The target is a DUF5615 domain-containing protein from Clostridia.

Target sequence: MNFVADESVDRDIVIAIRSSGHMVTYVAEMEPGITDEVVLNLANKLQAVLITSDKDFGEIVFRQGRVAAGVVLVRLMALSQETKARLVAGELNKHLDELRGAFSVITRNRLRIRKMR

Starting nanobody, numbered sequentially along the chain: EVQLVESGGGQVETGGSLRLSCQASGSISGILLFAWFRQRPGKEREFVATIIIKGDYATYGSSVKGRFTISRDNAKSTVYLQMNSLKPEDTAVYYCYAQRGISSSWGQGTQVTVSS

Predicted structure:
Amino acid sequence: MNFVADESVDRDIVIAIRSSGHMVTYVAEMEPGITDEVVLNLANKLQAVLITSDKDFGEIVFRQGRVAAGVVLVRLMALSQETKARLVAGELNKHLDELRGAFSVITRNRLRIRKMR
Amino acid sequence: EVQLVESGGGQVETGGSLRLSCQASGSISGILLFAWFRQRPGKEREFVATIIIKGDYATYGSSVKGRFTISRDNAKSTVYLQMNSLKPEDTAVYYCYAQRGISSSWGQGTQVTVSS
Repeated sequence: MNFVADESVDRDIVIAIRSSGHMVTYVAEMEPGITDEVVLNLANKLQAVLITSDKDFGEIVFRQGRVAAGVVLVRLMALSQETKARLVAGELNKHLDELRGAFSVITRNRLRIRKMR
Repeated sequence: EVQLVESGGGQVETGGSLRLSCQASGSISGILLFAWFRQRPGKEREFVATIIIKGDYATYGSSVKGRFTISRDNAKSTVYLQMNSLKPEDTAVYYCYAQRGISSSWGQGTQVTVSS
């Protein structure tokens, strides 16, 4: 599956998703200060699911339908980078067929999914 | 404004190879990535490959991964798509794409036809 990750997503999470066989366009690898509008344009052009750790951005993007392929919000706190990476990659792979067109929230204990209408 | 001109399309047998080129000119400072898209007969334009300028990270569509390779030559402002093990379903118009800030630029396209 193809993803776009904004600069709020930890690099180790991006690496783990890539290692599990997915493609991630990671904004932090491009240049600093890339605007939200550029991120949204990239996600739609690449037909990619947006990954973000920014709750407000993720919710606004989903509410406004700005990314057709869907949004994944990562809400992981107080975990090692290795543990965060393993949890995210694991949850994405487990629910891969449910991510498109949905708002998915990954927390420590579960993935919550809300469909875009 | 960024101008993109594709070349290298043509007709090739199943299993063959082609290399597409895309020459970028104009306001090329600030380009974030280049990409190749294609439009197969009766289908919408679809993602084929991207390359991020900083660090040359490449991504591919699932139907072309392992067969196609995107690359670039910064000195020539040129992006390439090496297409190997071509199949009839790869028949399409291939478009070069560049993202510069919020602006999107497209080439005119080059036809690739893969015969059985």

Nothing was measured at the bench; every structure and every effect on binding here is a model's prediction.

## Trial 1: G101Y

Introduced into the starting design, G101Y produced a large loss in predicted binding. The binder's Gly101, in CDR3, had only grazed the target's Val38, and with tyrosine there the model could no longer place the binder reliably. A rigid aromatic ring may have been hard to accommodate at this point in the loop.

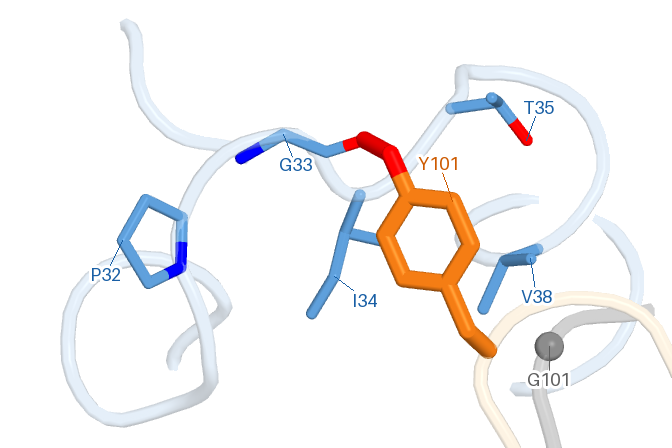
G101Y near the target's Pro32, Gly33, Ile34, Thr35 and Val38, with the old side chain in gray, the new one in orange and target residues in blue. Throughout, dashed lines are the polar contacts of just the one model drawn; the text goes by what most predictions agree on, which may be fewer bonds.

## Trial 2: L33W

In this model, L33W appeared to leave the binder far worse at binding the target. The binder's Leu33, in CDR1, had rested against Leu42 on a target helix, a simple hydrophobic pairing. Tryptophan is also hydrophobic but much larger, and the variant had no dependable binding arrangement, which suggested limited room.

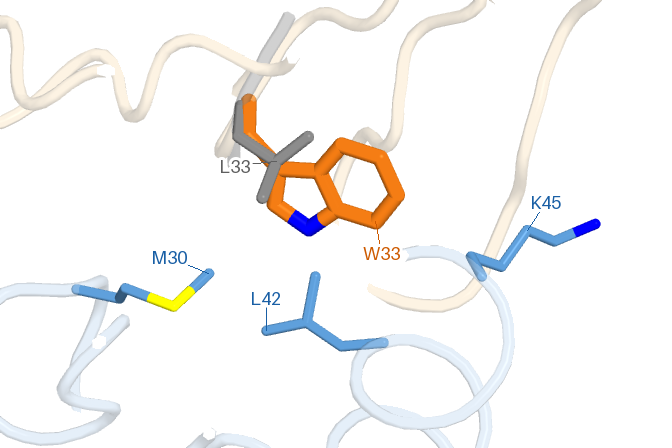
L33W beside the target's Met30, Leu42 and Lys45.

## Trial 3: G101R

The G101R variant's affinity was estimated to be higher than that of the starting design, and it became the incumbent. Where glycine had offered almost nothing, arginine lay against Glu31 in a target loop and formed a salt bridge with it. Elsewhere, the binder's Leu33 picked up the target's Met30, while its Lys54 and Ile102 lost their contacts with Met30 and Val38, respectively.

Arginine is large, like tyrosine, but it is flexible and ends in a positive charge. Reaching the acidic Glu31 probably explained why it helped where the ring had not.

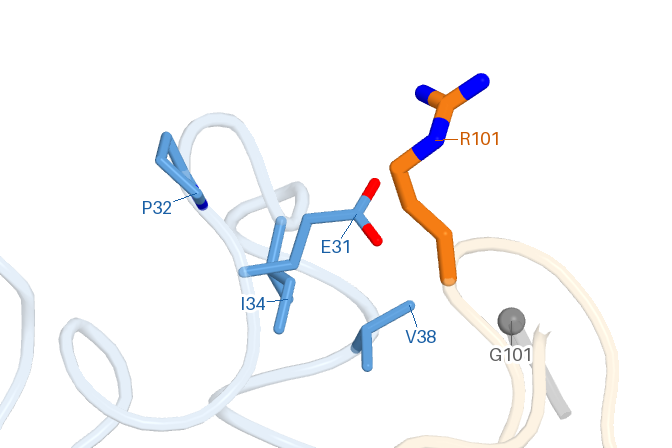
G101R with the target's Glu31, Pro32, Ile34 and Val38.

## Trial 4: Y97Q and R101L

Together, Y97Q and R101L were expected to weaken the complex severely. In the incumbent's CDR3, Tyr97 lay against the target's Lys45 and Arg101 paired with Glu31. Glutamine lacks tyrosine's flat face, leucine cannot form a salt bridge, and the model found no convincing complex. Either substitution could have been responsible.

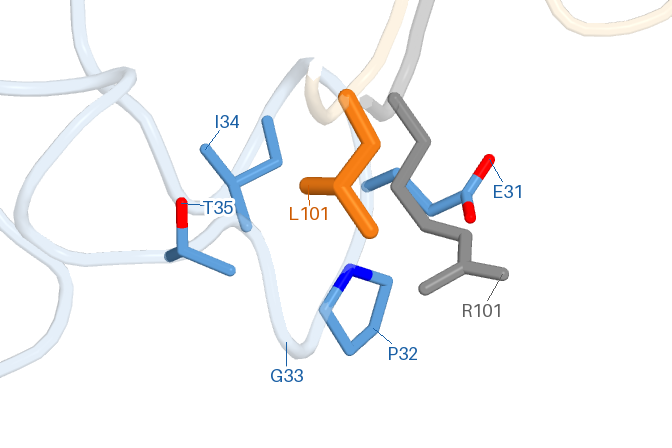
R101L laid onto the earlier design's pose, near the target's Glu31, Pro32, Gly33, Ile34 and Thr35.

## Trial 5: K54D and Y97D

Against the target, the form carrying K54D and Y97D was predicted to perform far worse than the incumbent. Its position on the target became uncertain. The binder's Lys54, in CDR2, had just brushed the target's Glu29, which an aspartate might repel. At binder position 97, aspartate offered a charge complementary to the target's Lys45 but gave up the ring that had rested against it. The two effects could not be separated.

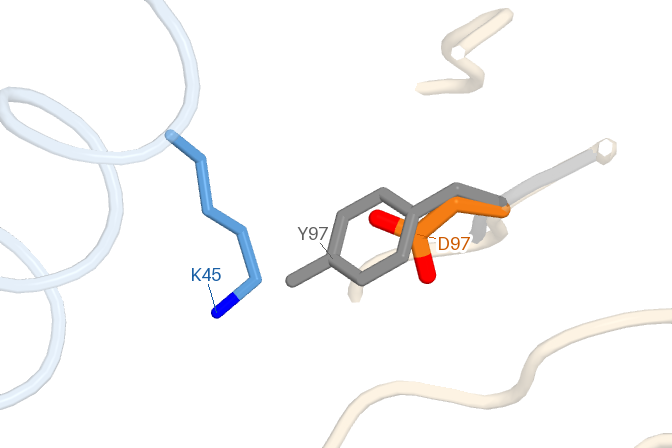
Y97D laid onto the earlier design's pose, beside the target's Lys45.

## Trial 6: I102D

Following I102D, the binder was predicted to bind about as strongly as before, and the incumbent stayed. Ile102 in CDR3 had touched the target's Glu37 and Val38 in the starting design, but it had no persistent partner once Arg101 was in place. Aspartate found none either, which probably explained why so sharp a change in chemistry mattered so little.

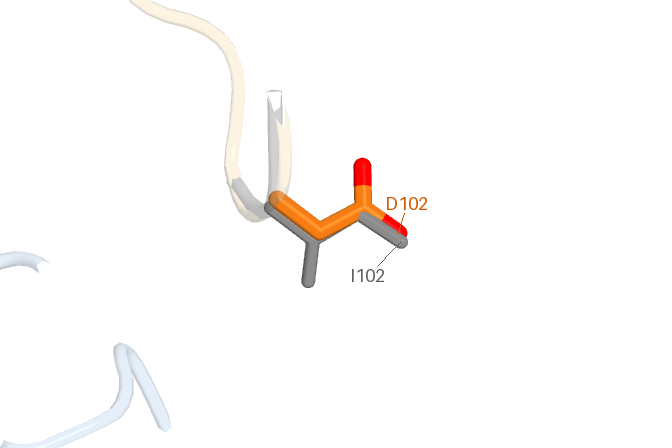
I102D, with no target residue close enough to be drawn.

## Trial 7: Y57D

Introduced into the incumbent, Y57D produced a steep loss in computed binding. The binder's Tyr57, in CDR2, had lain against the target's Arg18 and Val24, and had hydrogen-bonded to Arg18 and to the backbone of Val24. Aspartate might in principle pair with an arginine, yet no reliable complex emerged. Charge apparently could not replace tyrosine's reach and surface.

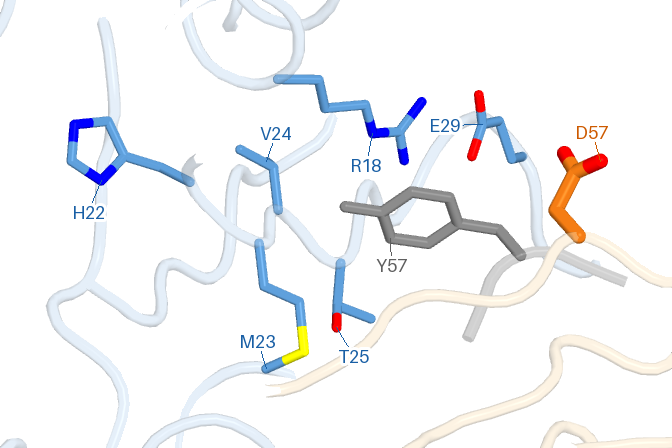
Y57D near the target's Arg18, Met23, Val24 and Glu29.

## Trial 8: T59Y and R101H

In this model, T59Y with R101H appeared to leave the binder much worse at binding, with no settled position on the target. The small Thr59 in CDR2 had sat against Met23 on a target strand, where tyrosine may have been too bulky. Histidine, shorter than arginine and mostly neutral, was unlikely to preserve the salt bridge to the target's Glu31. Neither substitution was tested alone.

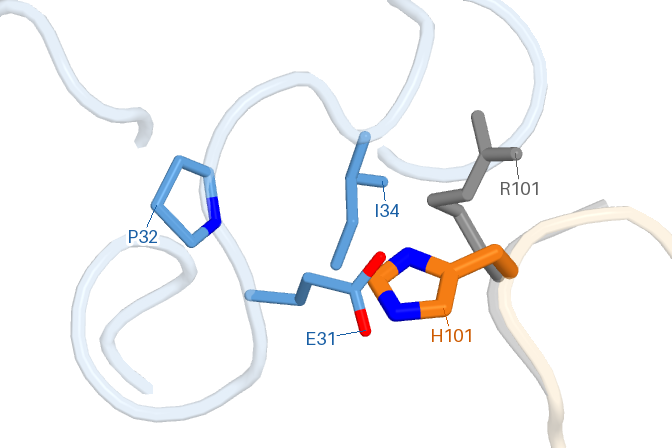
R101H laid onto the earlier design's pose, near the target's Glu31, Pro32 and Ile34.

## Trial 9: T59P

The T59P variant's affinity was estimated to be far lower than the incumbent's. Proline kept threonine's contact with the target's Met23, and the binder's Tyr57 and Lys65 now touched Met23 as well, so the contacts did not explain the loss. Proline restricts the backbone and removes an amide hydrogen, which may have strained this stretch of the nanobody.

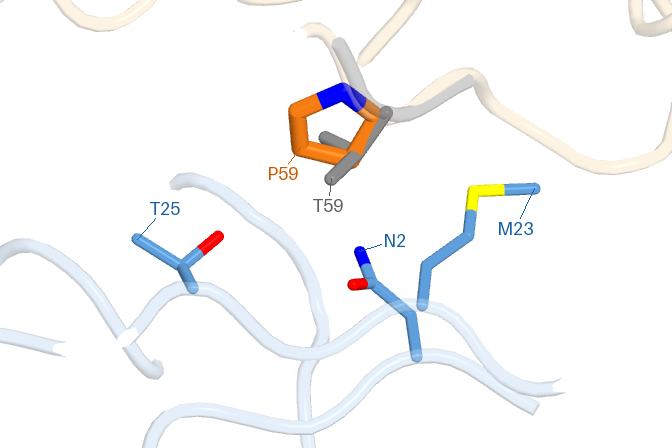
T59P with the target's Asn2, Met23 and Thr25.

## Trial 10: K54R

K54R was expected to leave the strength of the complex essentially unchanged, and it was not kept. The binder's lysine had only skimmed the target's Glu29, whereas arginine settled against it, though without a salt bridge. Exchanging one long, positive side chain for another apparently added too little to matter.

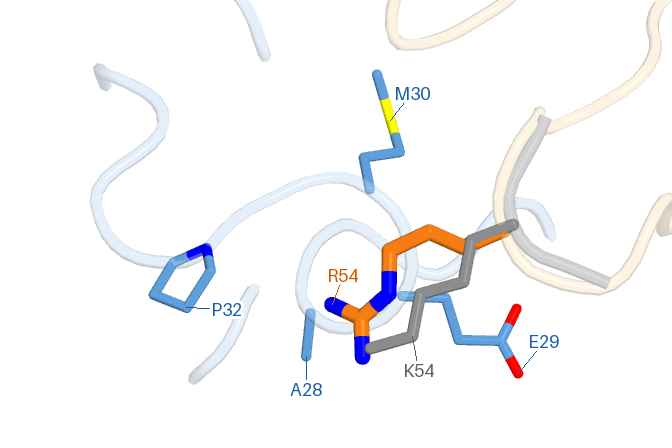
K54R near the target's Ala28, Glu29, Met30 and Pro32.

## Trial 11: Y57S

Against the target, the Y57S form was predicted to perform much worse than the incumbent. Serine made only glancing contact with the target's Arg18, Val24 and Glu29, and tyrosine's hydrogen bonds were gone. A firmer contact between the binder's Lys54 and Glu29 did not compensate. Serine has a hydroxyl too, but without the ring it was probably too short to do the same work.

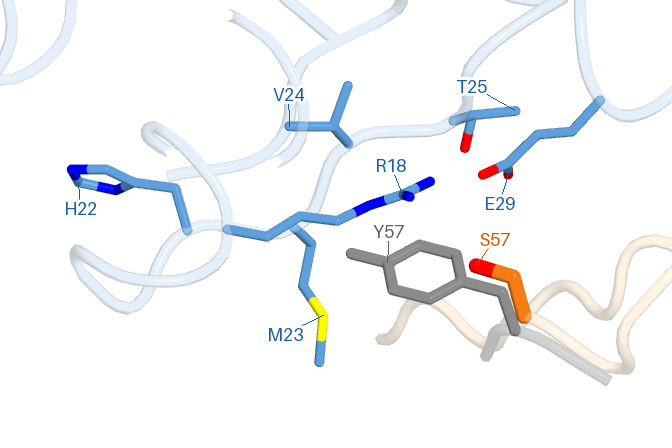
Y57S near the target's Arg18, Met23, Val24 and Glu29.

## Trial 12: L33Y

Following L33Y, the binder was predicted to bind far more weakly. Its Leu33 had been nestled against the target's Met30, and with tyrosine the model lost any clear placement of the binder. Both aromatic replacements had now fared badly, supporting the idea that this hydrophobic spot had no room for a large ring.

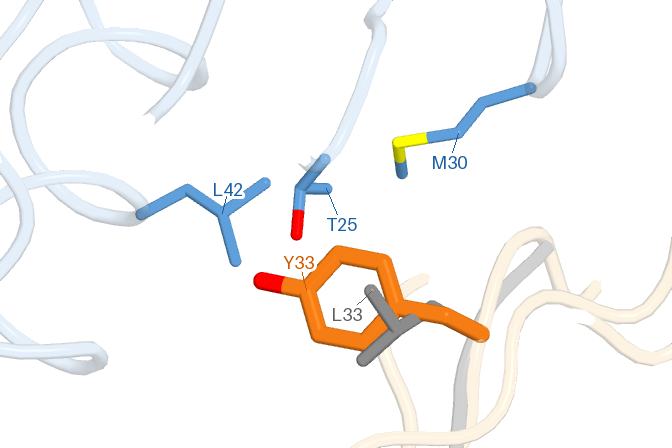
L33Y laid onto the earlier design's pose, near the target's Thr25, Met30 and Leu42.

## Trial 13: G55I

Introduced into the incumbent, G55I produced a gain in predicted binding and was carried forward alongside G101R. The binder's Gly55, in CDR2, had made no lasting contact, but isoleucine reached the target's Glu29. Although glutamate has a charged tip, its methylene groups can support a nonpolar neighbor. The gain plausibly came from adding this surface without costing an existing contact.

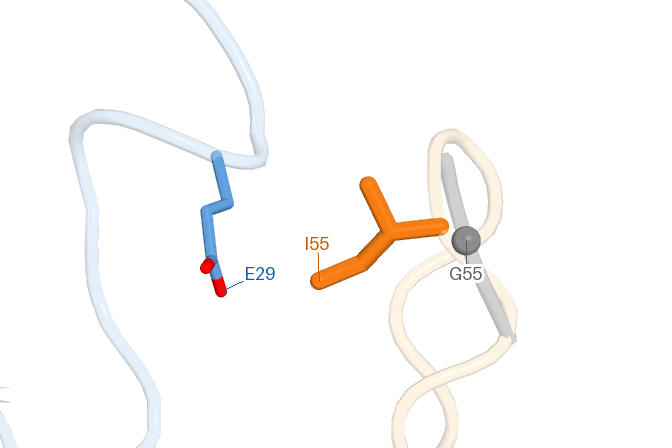
G55I beside the target's Glu29.

## Trial 14: L33V and Y57W

In this model, L33V with Y57W appeared to leave the binder far worse at binding. The binder's Leu33 had by now spanned the target's Met30 and Leu42, but the shorter valine reached only Met30. Tryptophan kept Tyr57's contact with the target's Arg18 and its hydrogen bond to the Val24 backbone, while losing the hydrogen bond to Arg18 and the close fit against Val24.

The binder's Lys54 regained Met30, and its Tyr97 and Gln99 hydrogen-bonded to the target's Asn41, but these additions did not rescue the variant. Both substitutions shed contacts, so either could have driven the loss.

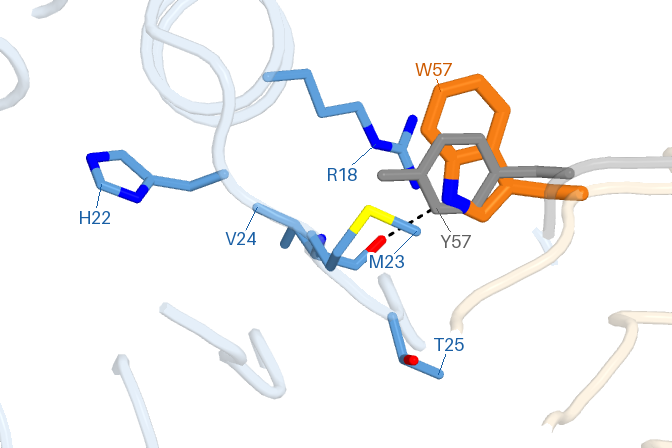
Y57W near the target's Arg18, His22, Met23, Val24 and Thr25.

## Trial 15: T59H and Y97K

The affinity of the variant with T59H and Y97K was estimated to be far below the incumbent's, and its modelled position was unreliable. Histidine brought a ring to where the binder's Thr59 had met the target's Met23. Lysine replaced Tyr97 next to the target's Lys45, potentially setting like charges together. Every variant lacking Tyr97 had fared badly, but always with a second substitution, so the evidence for its importance remained indirect.

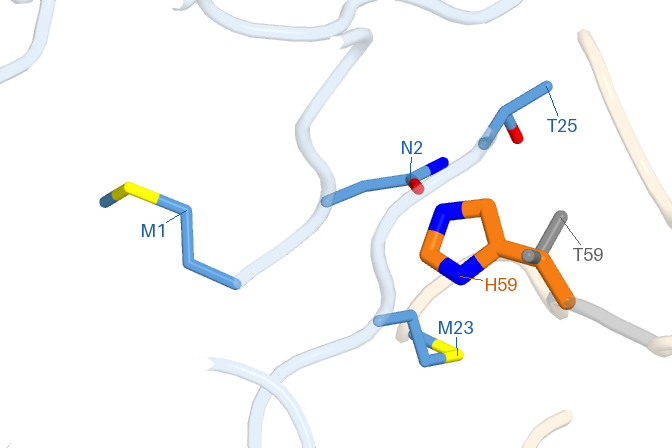
T59H laid onto the earlier design's pose, near the target's Met1, Asn2, Met23 and Thr25.

## Trial 16: G30K and R100M

G30K and R100M together were expected to strengthen the complex, and both joined the incumbent. Neither binder position 30 in CDR1 nor position 100 in CDR3 made sustained contact with the target, before or after. The only contact change was that the binder's Leu32 lost the target's Ile34, which did not account for a gain. An indirect effect on loop shape was possible, but neither substitution could be credited individually.

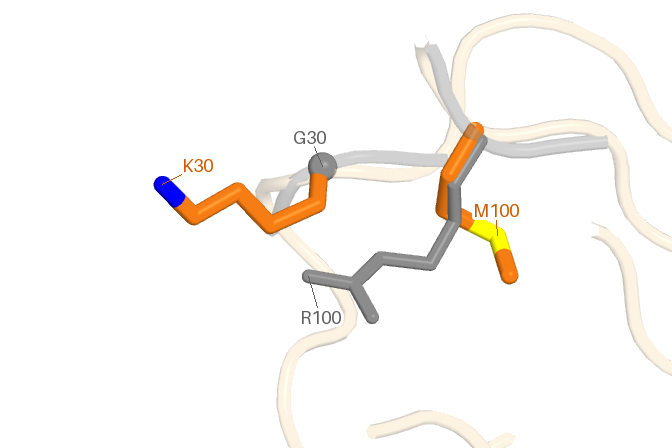
G30K and R100M, with no target residue close enough to be drawn.

## Trial 17: L32I

Against the target, the L32I form was predicted to perform worse than the incumbent. In CDR1, isoleucine kept leucine's contacts with the target's Met30 and Glu31 and added Ile34. However, the binder's Arg101 lost its salt bridge to Glu31, while gaining contact with the target's Gly33. The binder's Leu33 and Ile52 also slipped away from Met30 and Glu29, respectively. Moving the side chain's branch closer to the backbone seemed to unsettle neighboring interactions worth more than the added contacts.

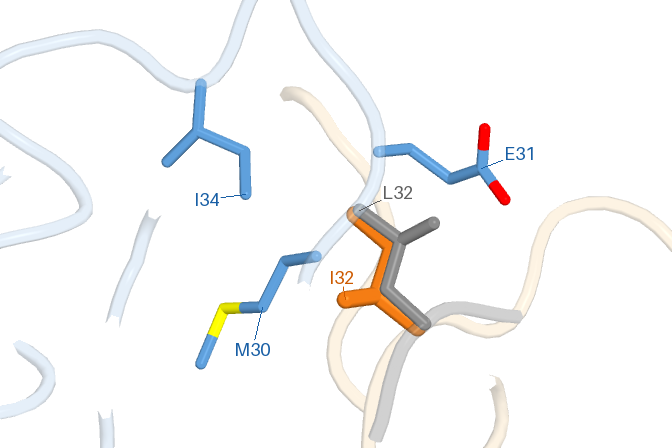
L32I with the target's Met30, Glu31 and Ile34.

## Trial 18: I52G

Following I52G, the binder was predicted to bind much more weakly. Its Ile52, in CDR2, had fitted against the target's Thr25, Glu29 and Met30, bridging a strand and a helix. Glycine removed that side chain entirely, and the model offered no trustworthy complex. An unfilled space and a looser loop were both plausible causes.

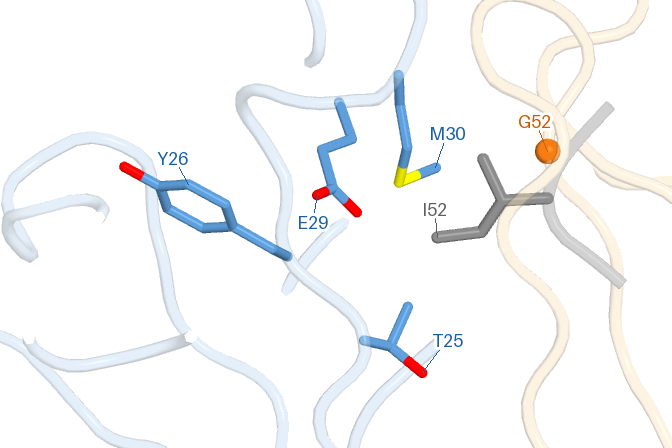
I52G near the target's Thr25, Tyr26, Glu29 and Met30.

## Trial 19: I52L and Q99F

Introduced into the incumbent, I52L and Q99F produced a loss in predicted binding. At binder position 52, leucine kept the target's Met30 but missed Thr25 and Glu29. In CDR3, Gln99 had made only faint contact with the target's Met30 and Val38, whereas phenylalanine lay against Val38 and Leu42. The binder's Leu33 also lost Met30. The new aromatic contacts may have been outweighed by a poorer fit nearby, though the pair did not reveal each substitution's share.

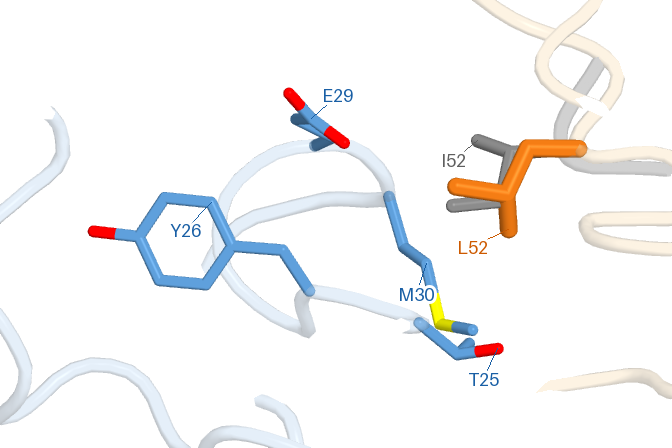
I52L near the target's Thr25, Tyr26, Glu29 and Met30.

## The final design

The best design was the incumbent from trial 16, carrying G30K, G55I, R100M and G101R. It was predicted to bind far better than the starting nanobody, with a confidently modelled interface.

Final sequence: EVQLVESGGGQVETGGSLRLSCQASGSISKILLFAWFRQRPGKEREFVATIIIKIDYATYGSSVKGRFTISRDNAKSTVYLQMNSLKPEDTAVYYCYAQMRISSSWGQGTQVTVSS

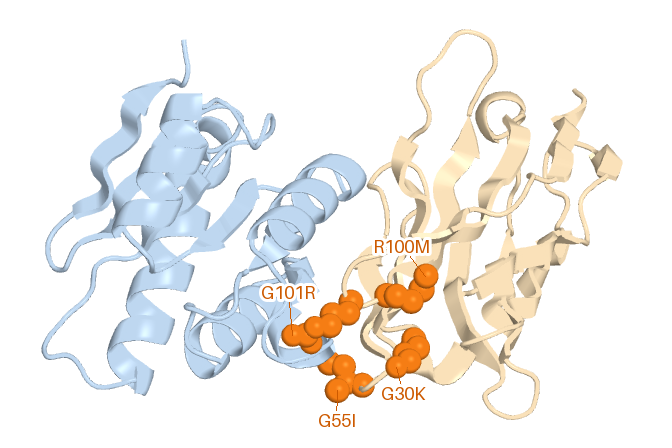
The whole final complex, with the target in pale blue, the binder in pale orange and side chains that differ from the start as orange spheres.

## What this target wants from a binder

The predictions favored a closely fitted aliphatic core around the target's Met30, supplied by the binder's Leu32, Leu33 and Ile52. Leu33 also reached the target's Leu42, and Ile55 extended the surface over Glu29. Shape mattered here: large rings at binder position 33, glycine at 52 and even isoleucine at 32 were all disfavored.

Around that core, the model favored specific polar partners. The binder's Arg101 formed a salt bridge with the target's Glu31 and, in the final complex, hydrogen-bonded to the backbone of Pro32 and Gly33. Tyr57 supplied both a ring and hydrogen bonds at the target's Arg18 and Val24. Tyrosine at binder position 101 and small polar residues at 57 were choices to avoid.

On less direct evidence, the predictions favored keeping the binder's Tyr97 against the target's Lys45 and its small Thr59 against Met23, where proline was costly. The framework residues Phe37 and Phe47, along with Thr50 in CDR2, covered the target's Lys45 and Leu46 but were never varied. Overall, the predictions favored preserving this fit and extending it from positions that had contributed little, since new contacts did not pay when established ones were lost.